Antibody substitutions at the surface of MazF

The antibody Fv studied here covers a patch of MazF, a bacterial mRNA interferase, where a short helix runs into an exposed loop beside several strands. The patch mixes charged side chains, accessible backbone groups and nonpolar spots formed by proline, leucine and isoleucine.

Target sequence: MVKRGDIISAVLPGDYGKPRPVLVVQSDLFDQHPSVTVLPITSHMVDAPLFRLSLDPERTGLNRPSQVMIDKATTIARKRLVQPIGRMPEDDMLRLNRLLAVFMGIVT

Starting antibody: VH: EVQLQQSGAELVKPGASVKLSCTASGFSITDSNMHWVKQRPEQGLEWIGRIRPSDGVTKYDPKFQGKATITADTSSNAAYLQLSSLTSEDTAVYFCARLTYNSSYWGQGTLVTVSS VL: DIVLTQSPASLAVSLGQRATISCRASESDENDIIDYAHWYQQKPGQPPKLLIYRLSKRASGIPTRFSGSGSRTDFTLTINPVEADDVATYYCQQIFFDFLAFGGGTKLEIK

The predicted pose of the binder on its target:
């Protein structure tokens, strides 16, 4: 079962069918919904701490340094999720929640 | 010091199964992906797959799906490779490894010989 | 699937000369840059030994005569000058988010 905080390989629109890692950010209260809201993960590292959260490969199941793209939330069909990769550590999810809330204008 | 100690050589018959072990010292496997790599005699390296021991999530090269099963036991700090329905094509050295973006640690390899 | 094509399959080089081994990935990643390419040395009866990681960084204890470079889908290992201890098989590797790929190998011999 897919849960919030899971890192999963997925095929996003516009990626020409190439799977890429995504972070599930949709609440588990909505696990029966046919769609899932995710944040893309990239290994193209930029210094943008309000829009990028750096991930440690040793703690996430990824094989290389990566960043979650806070500004690129995307809702996709659940069937576009391909393969489990790993899971966000709890402390990284707390940081993510804050960054996402700021980006979405919910908090300051 | 990081070390990966593998189980000893295996001589097995076609159609059987074998389970190889890899015990880590100097680090906890919980903090790593653990990989398995096949090398047939005088052949190249083939990635079999990996496991994330903290949650048991695996990924396999498609050619090893159904052939290989990777498991881990965090309490014994060990990873395992099970090979099923053995044929002569499975005769190889099997390495366990901790492979990261900036380092690699390899076990000594386990020779599996499949013969009738 | 991403395939690493390594060339040449074998190479004979005189002591003191330069050896160059090439690797090409069949696809780029989403960044069009292969930063997570590695080179390994393997001698018979031994596991592979990391020489170069992240395209051009030497692993601990690796002499400066080993160097790596590349861009996009192409990367190279250069050994200059070649010494007798360099007789081995060399493998390129690319690290992806959740899987790995190895090149087919290049056997280096001394003339």
């Amino acid at each position: 079962m897919v849960k919030r905080g899971d890192i999963i390989s997925a095929v996003l629109p516009g990626d020409y069918g190439k799977p890429r890692p995504v972070l599930v950010v949709q609440s588990d209260l909505f696990d029966q919904h046919p769609s899932v809201t995710v944040l893309p993960i990239t290994s193209h590292m930029v210094d943008a701490p309000l829009f990028r959260l750096s991930l440690d490969p040793e703690r996430t199941g990824l094989n290389r340094p990566s960043q979650v793209m806070i500004d690129k939330a995307t809702t996709i069909a659940r069937k576009r999720l391909v393969q489990p990769i790993g899971r966000m550590p709890e402390d990284d999810m707390l940081r993510l929640n804050r960054l996402l809330a700021v980006f979405m204008g919910i908090v300051t | 010091e990081v070390q990966l100690q593998q189980s000893g050589a295996e001589l097995v018959k076609p159609g059987a199964s074998v389970k190889l072990s890899c015990t880590a010292s100097g680090f906890s496997i919980t903090d790593s992906n653990m990989h398995w790599v096949k090398q047939r005699p005088e052949q190249g390296l083939e990635w079999i797959g990996r496991i994330r021991p903290s949650d048991g999530v695996t990924k396999y090269d498609p050619k090893f799906q159904g052939k290989a099963t990777i498991t881990a036991d965090t309490s014994s700090n060990a990873a395992y490779l099970q090979l099923s329905s053995l044929t002569s094509e499975d005769t190889a050295v099997y390495f366990c490894a901790r492979l990261t973006y900036n380092s690699s640690y390899w076990g000594q390899g386990t020779l599996v010989t499949v013969s009738s | 699937d991403i395939v690493l094509t390594q060339s040449p399959a074998s190479l004979a080089v005189s002591l003191g000369q330069r050896a160059t081994i090439s690797c090409r990935a069949s696809e780029s990643d989403e960044n069009d840059i292969i930063d997570y390419a590695h080179w390994y040395q393997q001698k018979p009866g031994q596991p592979p030994k990391l020489l170069i990681y992240r395209l051009s960084k030497r692993a601990s204890g690796i002499p400066t005569r080993f160097s790596g470079s590349g861009s996009r889908t192409d990367f190279t290992l250069t050994i200059n000058p070649v010494e007798a201890d360099d007789v081995a098989t060399y493998y390129c590797q690319q690290i992806f988010f959740d899987f790995l790929a190895f090149g087919g190998g290049t056997k280096l011999e001394i003339k």

Every structure and outcome below reflects how a prediction model sees the interface, and none was measured in an experiment. Antibody residues carry H: or L: for the heavy or light chain, while MazF residues have no prefix. Numbering runs sequentially along each chain. Each round is compared with the baseline, the best design so far.

Round 1 tests L:E30D + L:Y36K + L:D98S + L:F99V. L:Y36 lies against R64 and P65, and L:D98 against I85, while L:E30 and L:F99 only graze R64 and N63, respectively. Predicted binding is far weaker. No reliable bound structure emerges, though a lysine placed beside R64 could plausibly repel it.

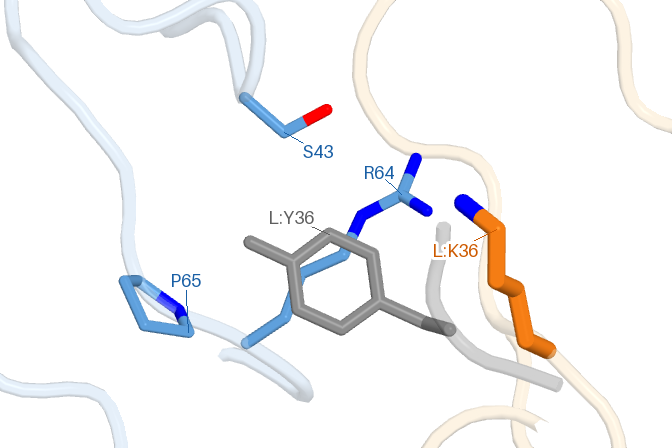
L:Y36K beside S43, R64 and P65, with the old side chain gray, the new one orange and target residues blue. Here and below, any dashes link polar atoms that lie close in one sampled model; only those that persist from model to model count as bonds in the text.

Round 2 combines H:R52L + H:V57S + L:D29V + L:F97I. H:R52 hydrogen-bonds to the R59 backbone, H:V57 covers P84 and I85, and L:D29 has no lasting contact. L:F97 nestles among P21, T42, S43, L62 and R64. The variant comes out far behind in the prediction. Its placement is uncertain, but the set may remove both polar and nonpolar support at once.

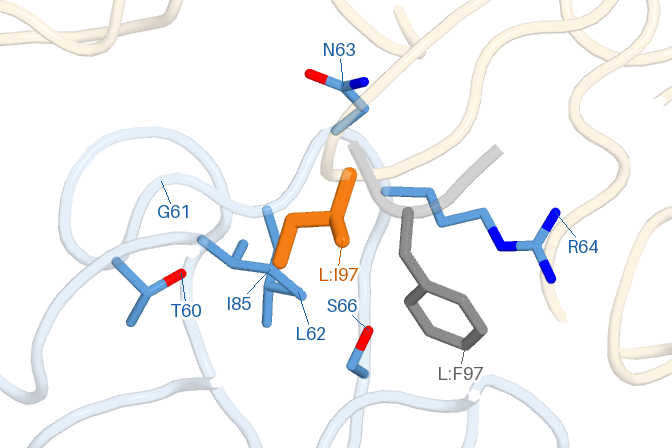
L:F97I, overlaid on the baseline pose, near L62, N63, R64 and I85.

Round 3 changes neighbors in CDR-L3, L:D98E + L:F99I, where the aspartate rests on I85 and the phenylalanine brushes N63. The pair is predicted to be very damaging. With no trustworthy pose, the contacts cannot explain why, since both charge and nonpolar character are preserved.

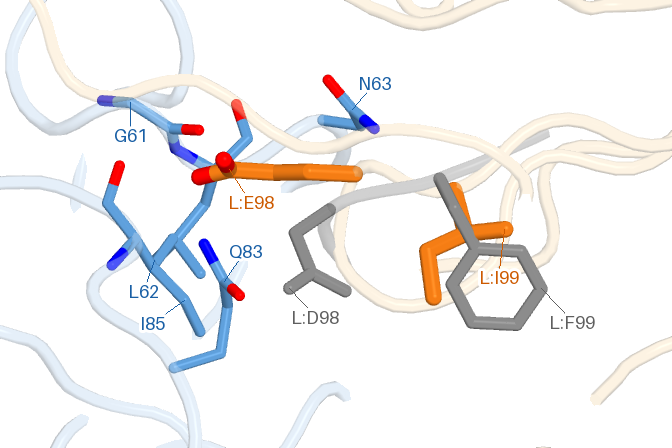
L:D98E + L:F99I, overlaid on the baseline pose, near N63, Q83 and I85.

In round 4, L:Y36W + L:F97L alters the tyrosine against R64 and P65 and the phenylalanine that also meets R64. This is a much poorer predicted binder. The model cannot place it with confidence; enlarging one ring and removing the other may spoil the fit around R64.

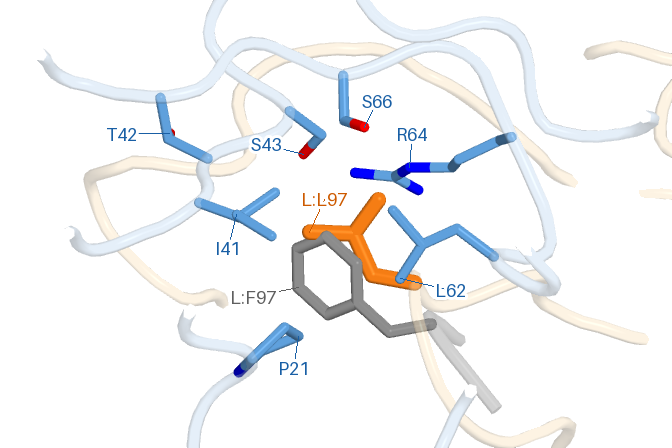
L:F97L among P21, T42, S43, L62 and R64.

Round 5 takes L:F97I alone. Besides packing its ring into MazF, the original residue hydrogen-bonds to N63 through its backbone. The substitution is predicted to weaken binding. Isoleucine keeps P21, L62, R64 and the bond to the N63 backbone, but loses T42 and S43. Elsewhere, H:R50 gains a bond to G61, while the H:N33 bond to N63 and the H:T58 bond to Q83 disappear. A smaller, branched side chain probably fills this site less well than a flat ring.

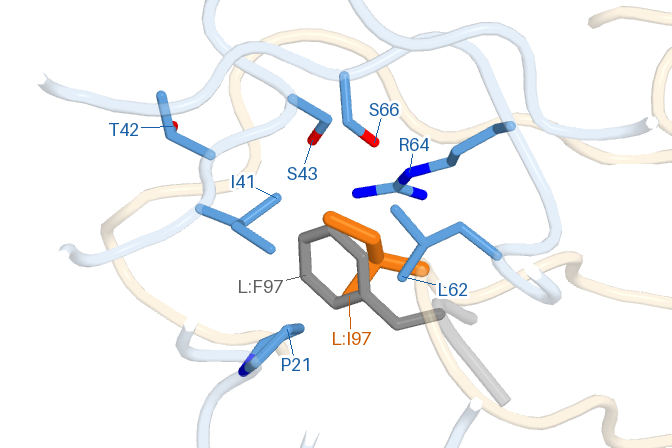
L:F97I among P21, T42, S43, L62 and R64.

Round 6 brings H:D31E + H:S32D + L:Y36S + L:D98Q. Both heavy-chain residues skim E58, L:Y36 covers R64 and P65, and L:D98 meets I85. Predicted binding is much weaker, and no dependable pose results. Extra negative charge near E58 and loss of the ring at L:36 are possible causes that this round cannot separate.

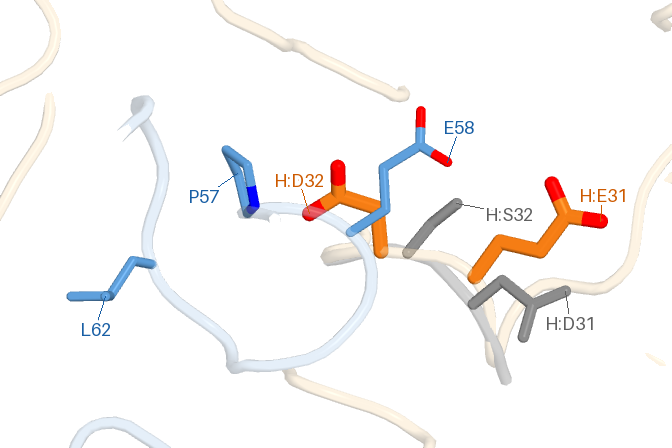
H:D31E + H:S32D, overlaid on the baseline pose, near P57, E58 and L62.

Round 7 makes L:I33N, at a CDR-L1 position with no persistent target contact. It comes out ahead in the prediction and becomes the baseline. The asparagine makes no lasting contact either, but nearby L:E30 gains a salt bridge to R20 and hydrogen bonds to T42 and the S43 backbone. The benefit seems indirect: a polar residue here may favor a loop shape that presents its acidic neighbor to MazF.

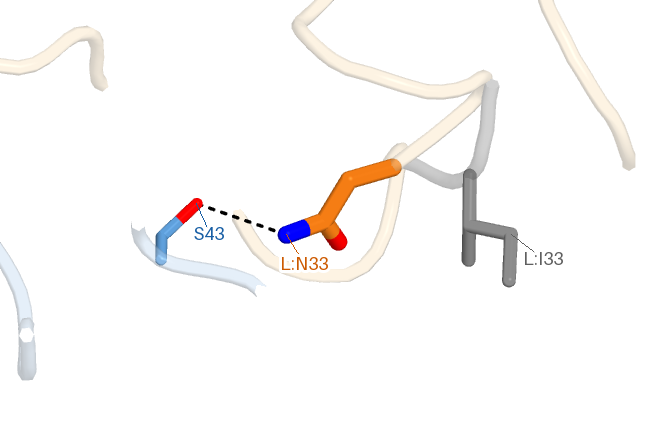
L:I33N with target residue S43.

Round 8, L:Y36F, removes the hydroxyl from the ring lying on R64 and P65. This is predicted to weaken binding greatly. Phenylalanine touches the same residues, so the contacts leave the drop unexplained.

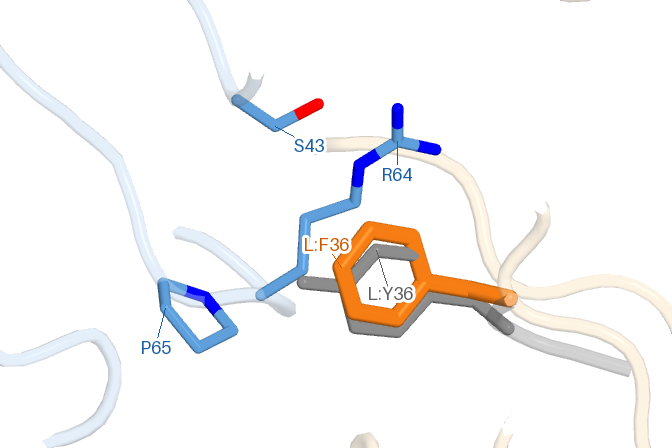
L:Y36F beside S43, R64 and P65.

Round 9 pairs L:D29P + L:I95L. In the current baseline, L:D29 forms a salt bridge with R64, and L:I95 leans on N63 while its backbone bonds to R64. The pair is predicted to be advantageous and is carried forward. Leucine preserves the isoleucine's contacts, whereas proline gives up the salt bridge and just grazes K18 and P19. L:N31 gains a hydrogen bond to D15 and H:N33 settles against G61, although L:E30 loses its round 7 contacts. Proline may help by restricting the loop's shape, but neither substitution is tested alone.

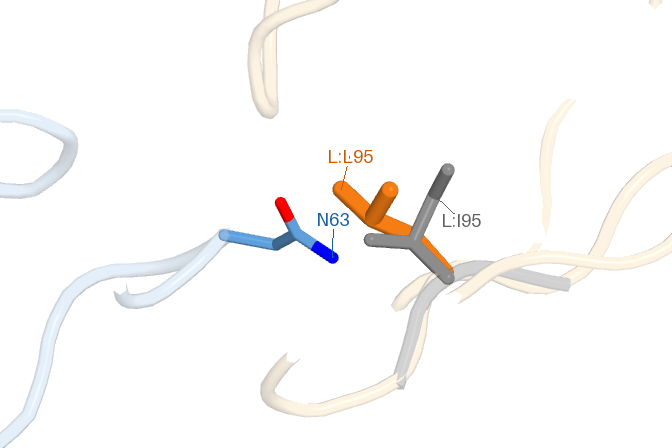
L:I95L beside N63.

Round 10 tries H:R98V + L:S28G. The arginine makes a salt bridge with E58, and the serine's backbone bonds to K18. The variant comes out behind in the prediction. Both interactions vanish, and a regained contact between L:F97 and T42 apparently fails to compensate. Valine cannot pair with a charge, and glycine may loosen CDR-L1.

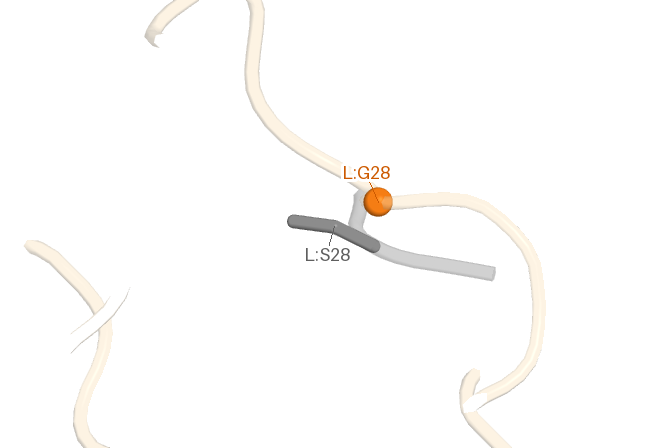
L:S28G, with no target residue near enough to be drawn.

Round 11 applies H:R52Y + L:D98G. H:R52 bonds to the R59 backbone and lies along T60, while L:D98 still meets I85. The result is a far poorer predicted binder, with no convincing placement. Tyrosine may be unable to copy arginine's reach to the backbone, and glycine offers I85 no side chain.

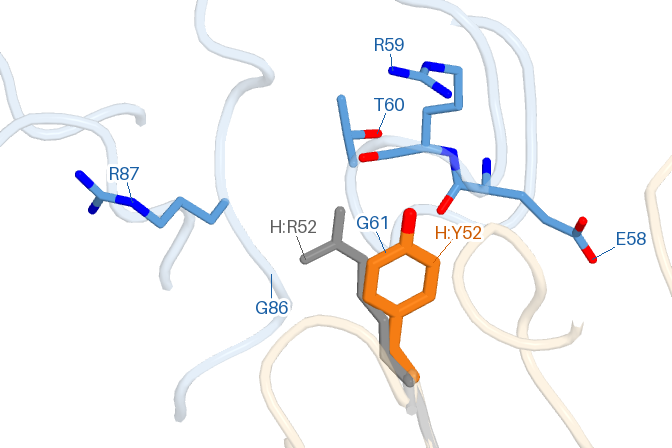
H:R52Y, overlaid on the baseline pose, near R59, T60, G61 and G86.

Round 12 introduces H:V57I + H:Y101D + L:N31D + L:Y36F. H:V57 covers P84 and I85, and L:N31 bonds to D15 and touches K18. Both tyrosines rest on R64 and P65, with H:Y101 also reaching P57. Predicted binding is stronger, and the whole set enters the baseline.

H:I57 keeps the valine's partners, H:D101 keeps R64 and P65, and L:F36 adds S43. L:D31 now forms a salt bridge with R20 and a backbone bond with P19, despite sitting near the like charge of D15. The new acids plausibly suit this basic surface, though no single substitution can take the credit. L:Y36F, so damaging in the round 8 prediction, is either offset here or behaves differently among new neighbors.

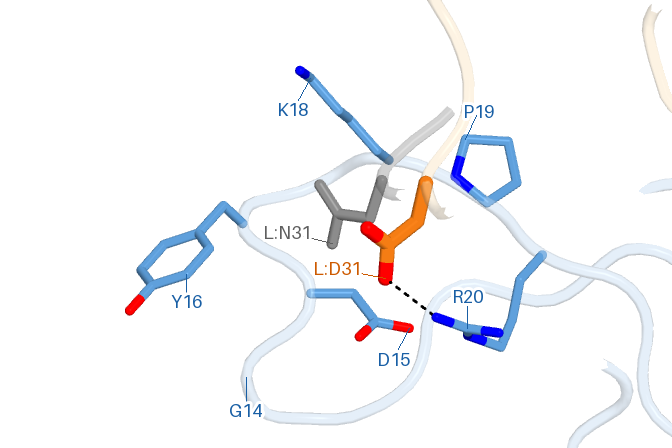
L:N31D near D15, K18, P19 and R20.

Round 13 tests H:R52L + H:D101Y + L:L95I + L:F97I. H:R52 engages R59, T60 and G86, while the others gather around the loop from L62 to P65. The set is predicted to be highly damaging. H:L52 touches G61 without bonding to R59, H:Y101 trades R64 for P57, and L:I97 loses S43 and L62, whereas L:I95 keeps its contacts. Reduced packing at L:97 echoes round 5 and probably contributes.

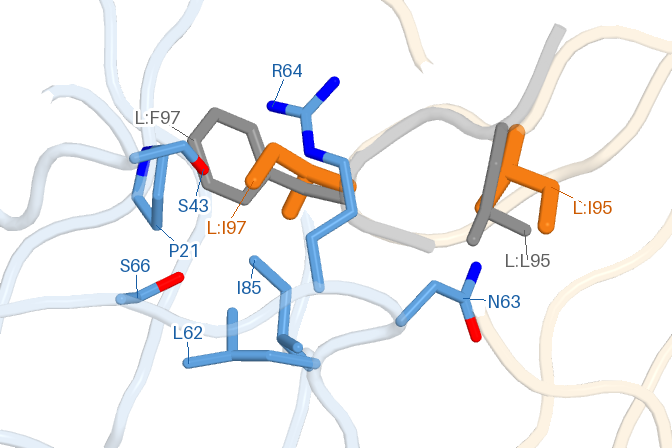
L:L95I + L:F97I near P21, S43, L62, N63 and R64.

Round 14 pairs H:R52Y + L:E30I, replacing the arginine bonded to the R59 backbone and a glutamate that now forms a salt bridge with R64. The variant falls far behind in the prediction. Its bound arrangement is unresolved, but losing these polar links is a reasonable explanation.

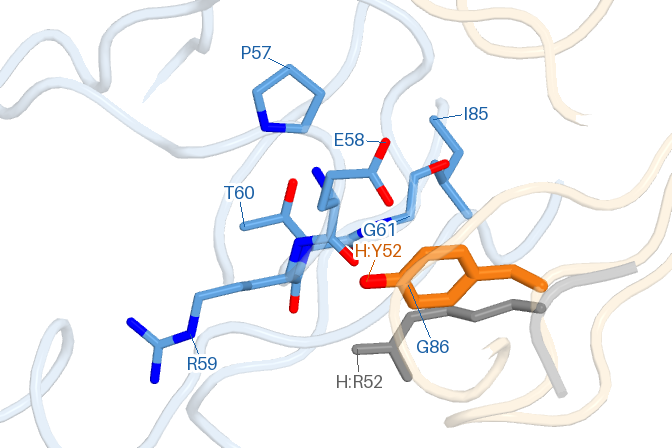
H:R52Y, overlaid on the baseline pose, near R59, T60, I85 and G86.

Round 15 combines L:S28A + L:I34L + L:F36G + L:L95D. L:S28 bonds to K18, L:I34 brushes H44, L:F36 covers S43, R64 and P65, and L:L95 engages N63 and R64. Predicted binding is much weaker. Glycine scarcely reaches R64, and the backbone bonds from L:28 and L:95 are gone. H:N33 also loses its bonds to G61 and N63 as new contacts appear elsewhere, suggesting that the light-chain changes shift the whole interface.

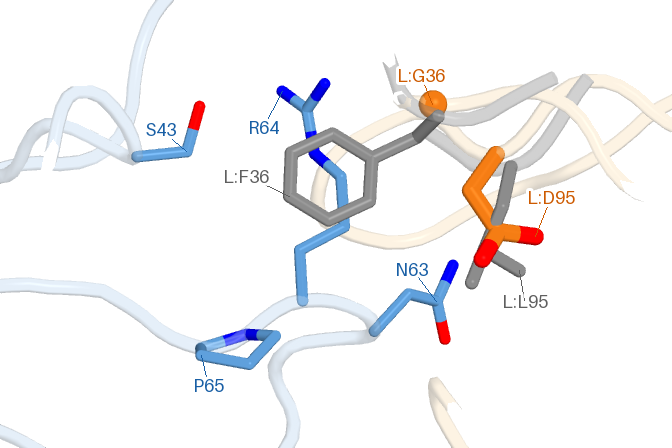
L:F36G + L:L95D near S43, N63, R64 and P65.

The best design is the round 12 baseline, a far better predicted binder than the start, with a confidently modelled interface. It carries H:V57I + H:Y101D + L:D29P + L:N31D + L:I33N + L:Y36F + L:I95L.

Final antibody: VH: EVQLQQSGAELVKPGASVKLSCTASGFSITDSNMHWVKQRPEQGLEWIGRIRPSDGITKYDPKFQGKATITADTSSNAAYLQLSSLTSEDTAVYFCARLTDNSSYWGQGTLVTVSS VL: DIVLTQSPASLAVSLGQRATISCRASESPEDDNIDFAHWYQQKPGQPPKLLIYRLSKRASGIPTRFSGSGSRTDFTLTINPVEADDVATYYCQQLFFDFLAFGGGTKLEIK

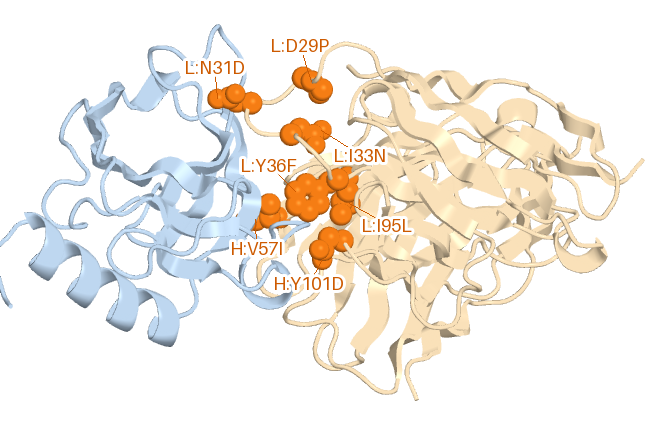
The final complex, with MazF pale blue, the antibody pale orange and side chains that differ from the start as orange spheres.

The predictions favor a binder that holds N63 and R64 through backbone hydrogen bonds from CDR-L3, with phenylalanine at L:97 and a nonpolar residue such as leucine at L:95. They also favor a polar, acidic CDR-L1: asparagine at L:33, with L:E27 facing K18, L:E30 facing R64, and L:D31 and L:D32 facing R20. On the heavy chain, the preferred design keeps arginines at H:52 for the R59 backbone and H:98 for E58, asparagine at H:33 for G61 and N63, and a branched nonpolar residue at H:57 over P84 and I85.

The clearest things to avoid are isoleucine at L:97 and L:Y36F on its own, although every baseline has tyrosine or phenylalanine at L:36, against R64 and P65. Every variant replacing H:R52 or L:D98 also falls far behind in the prediction, but always alongside other substitutions, so the case for keeping them is suggestive.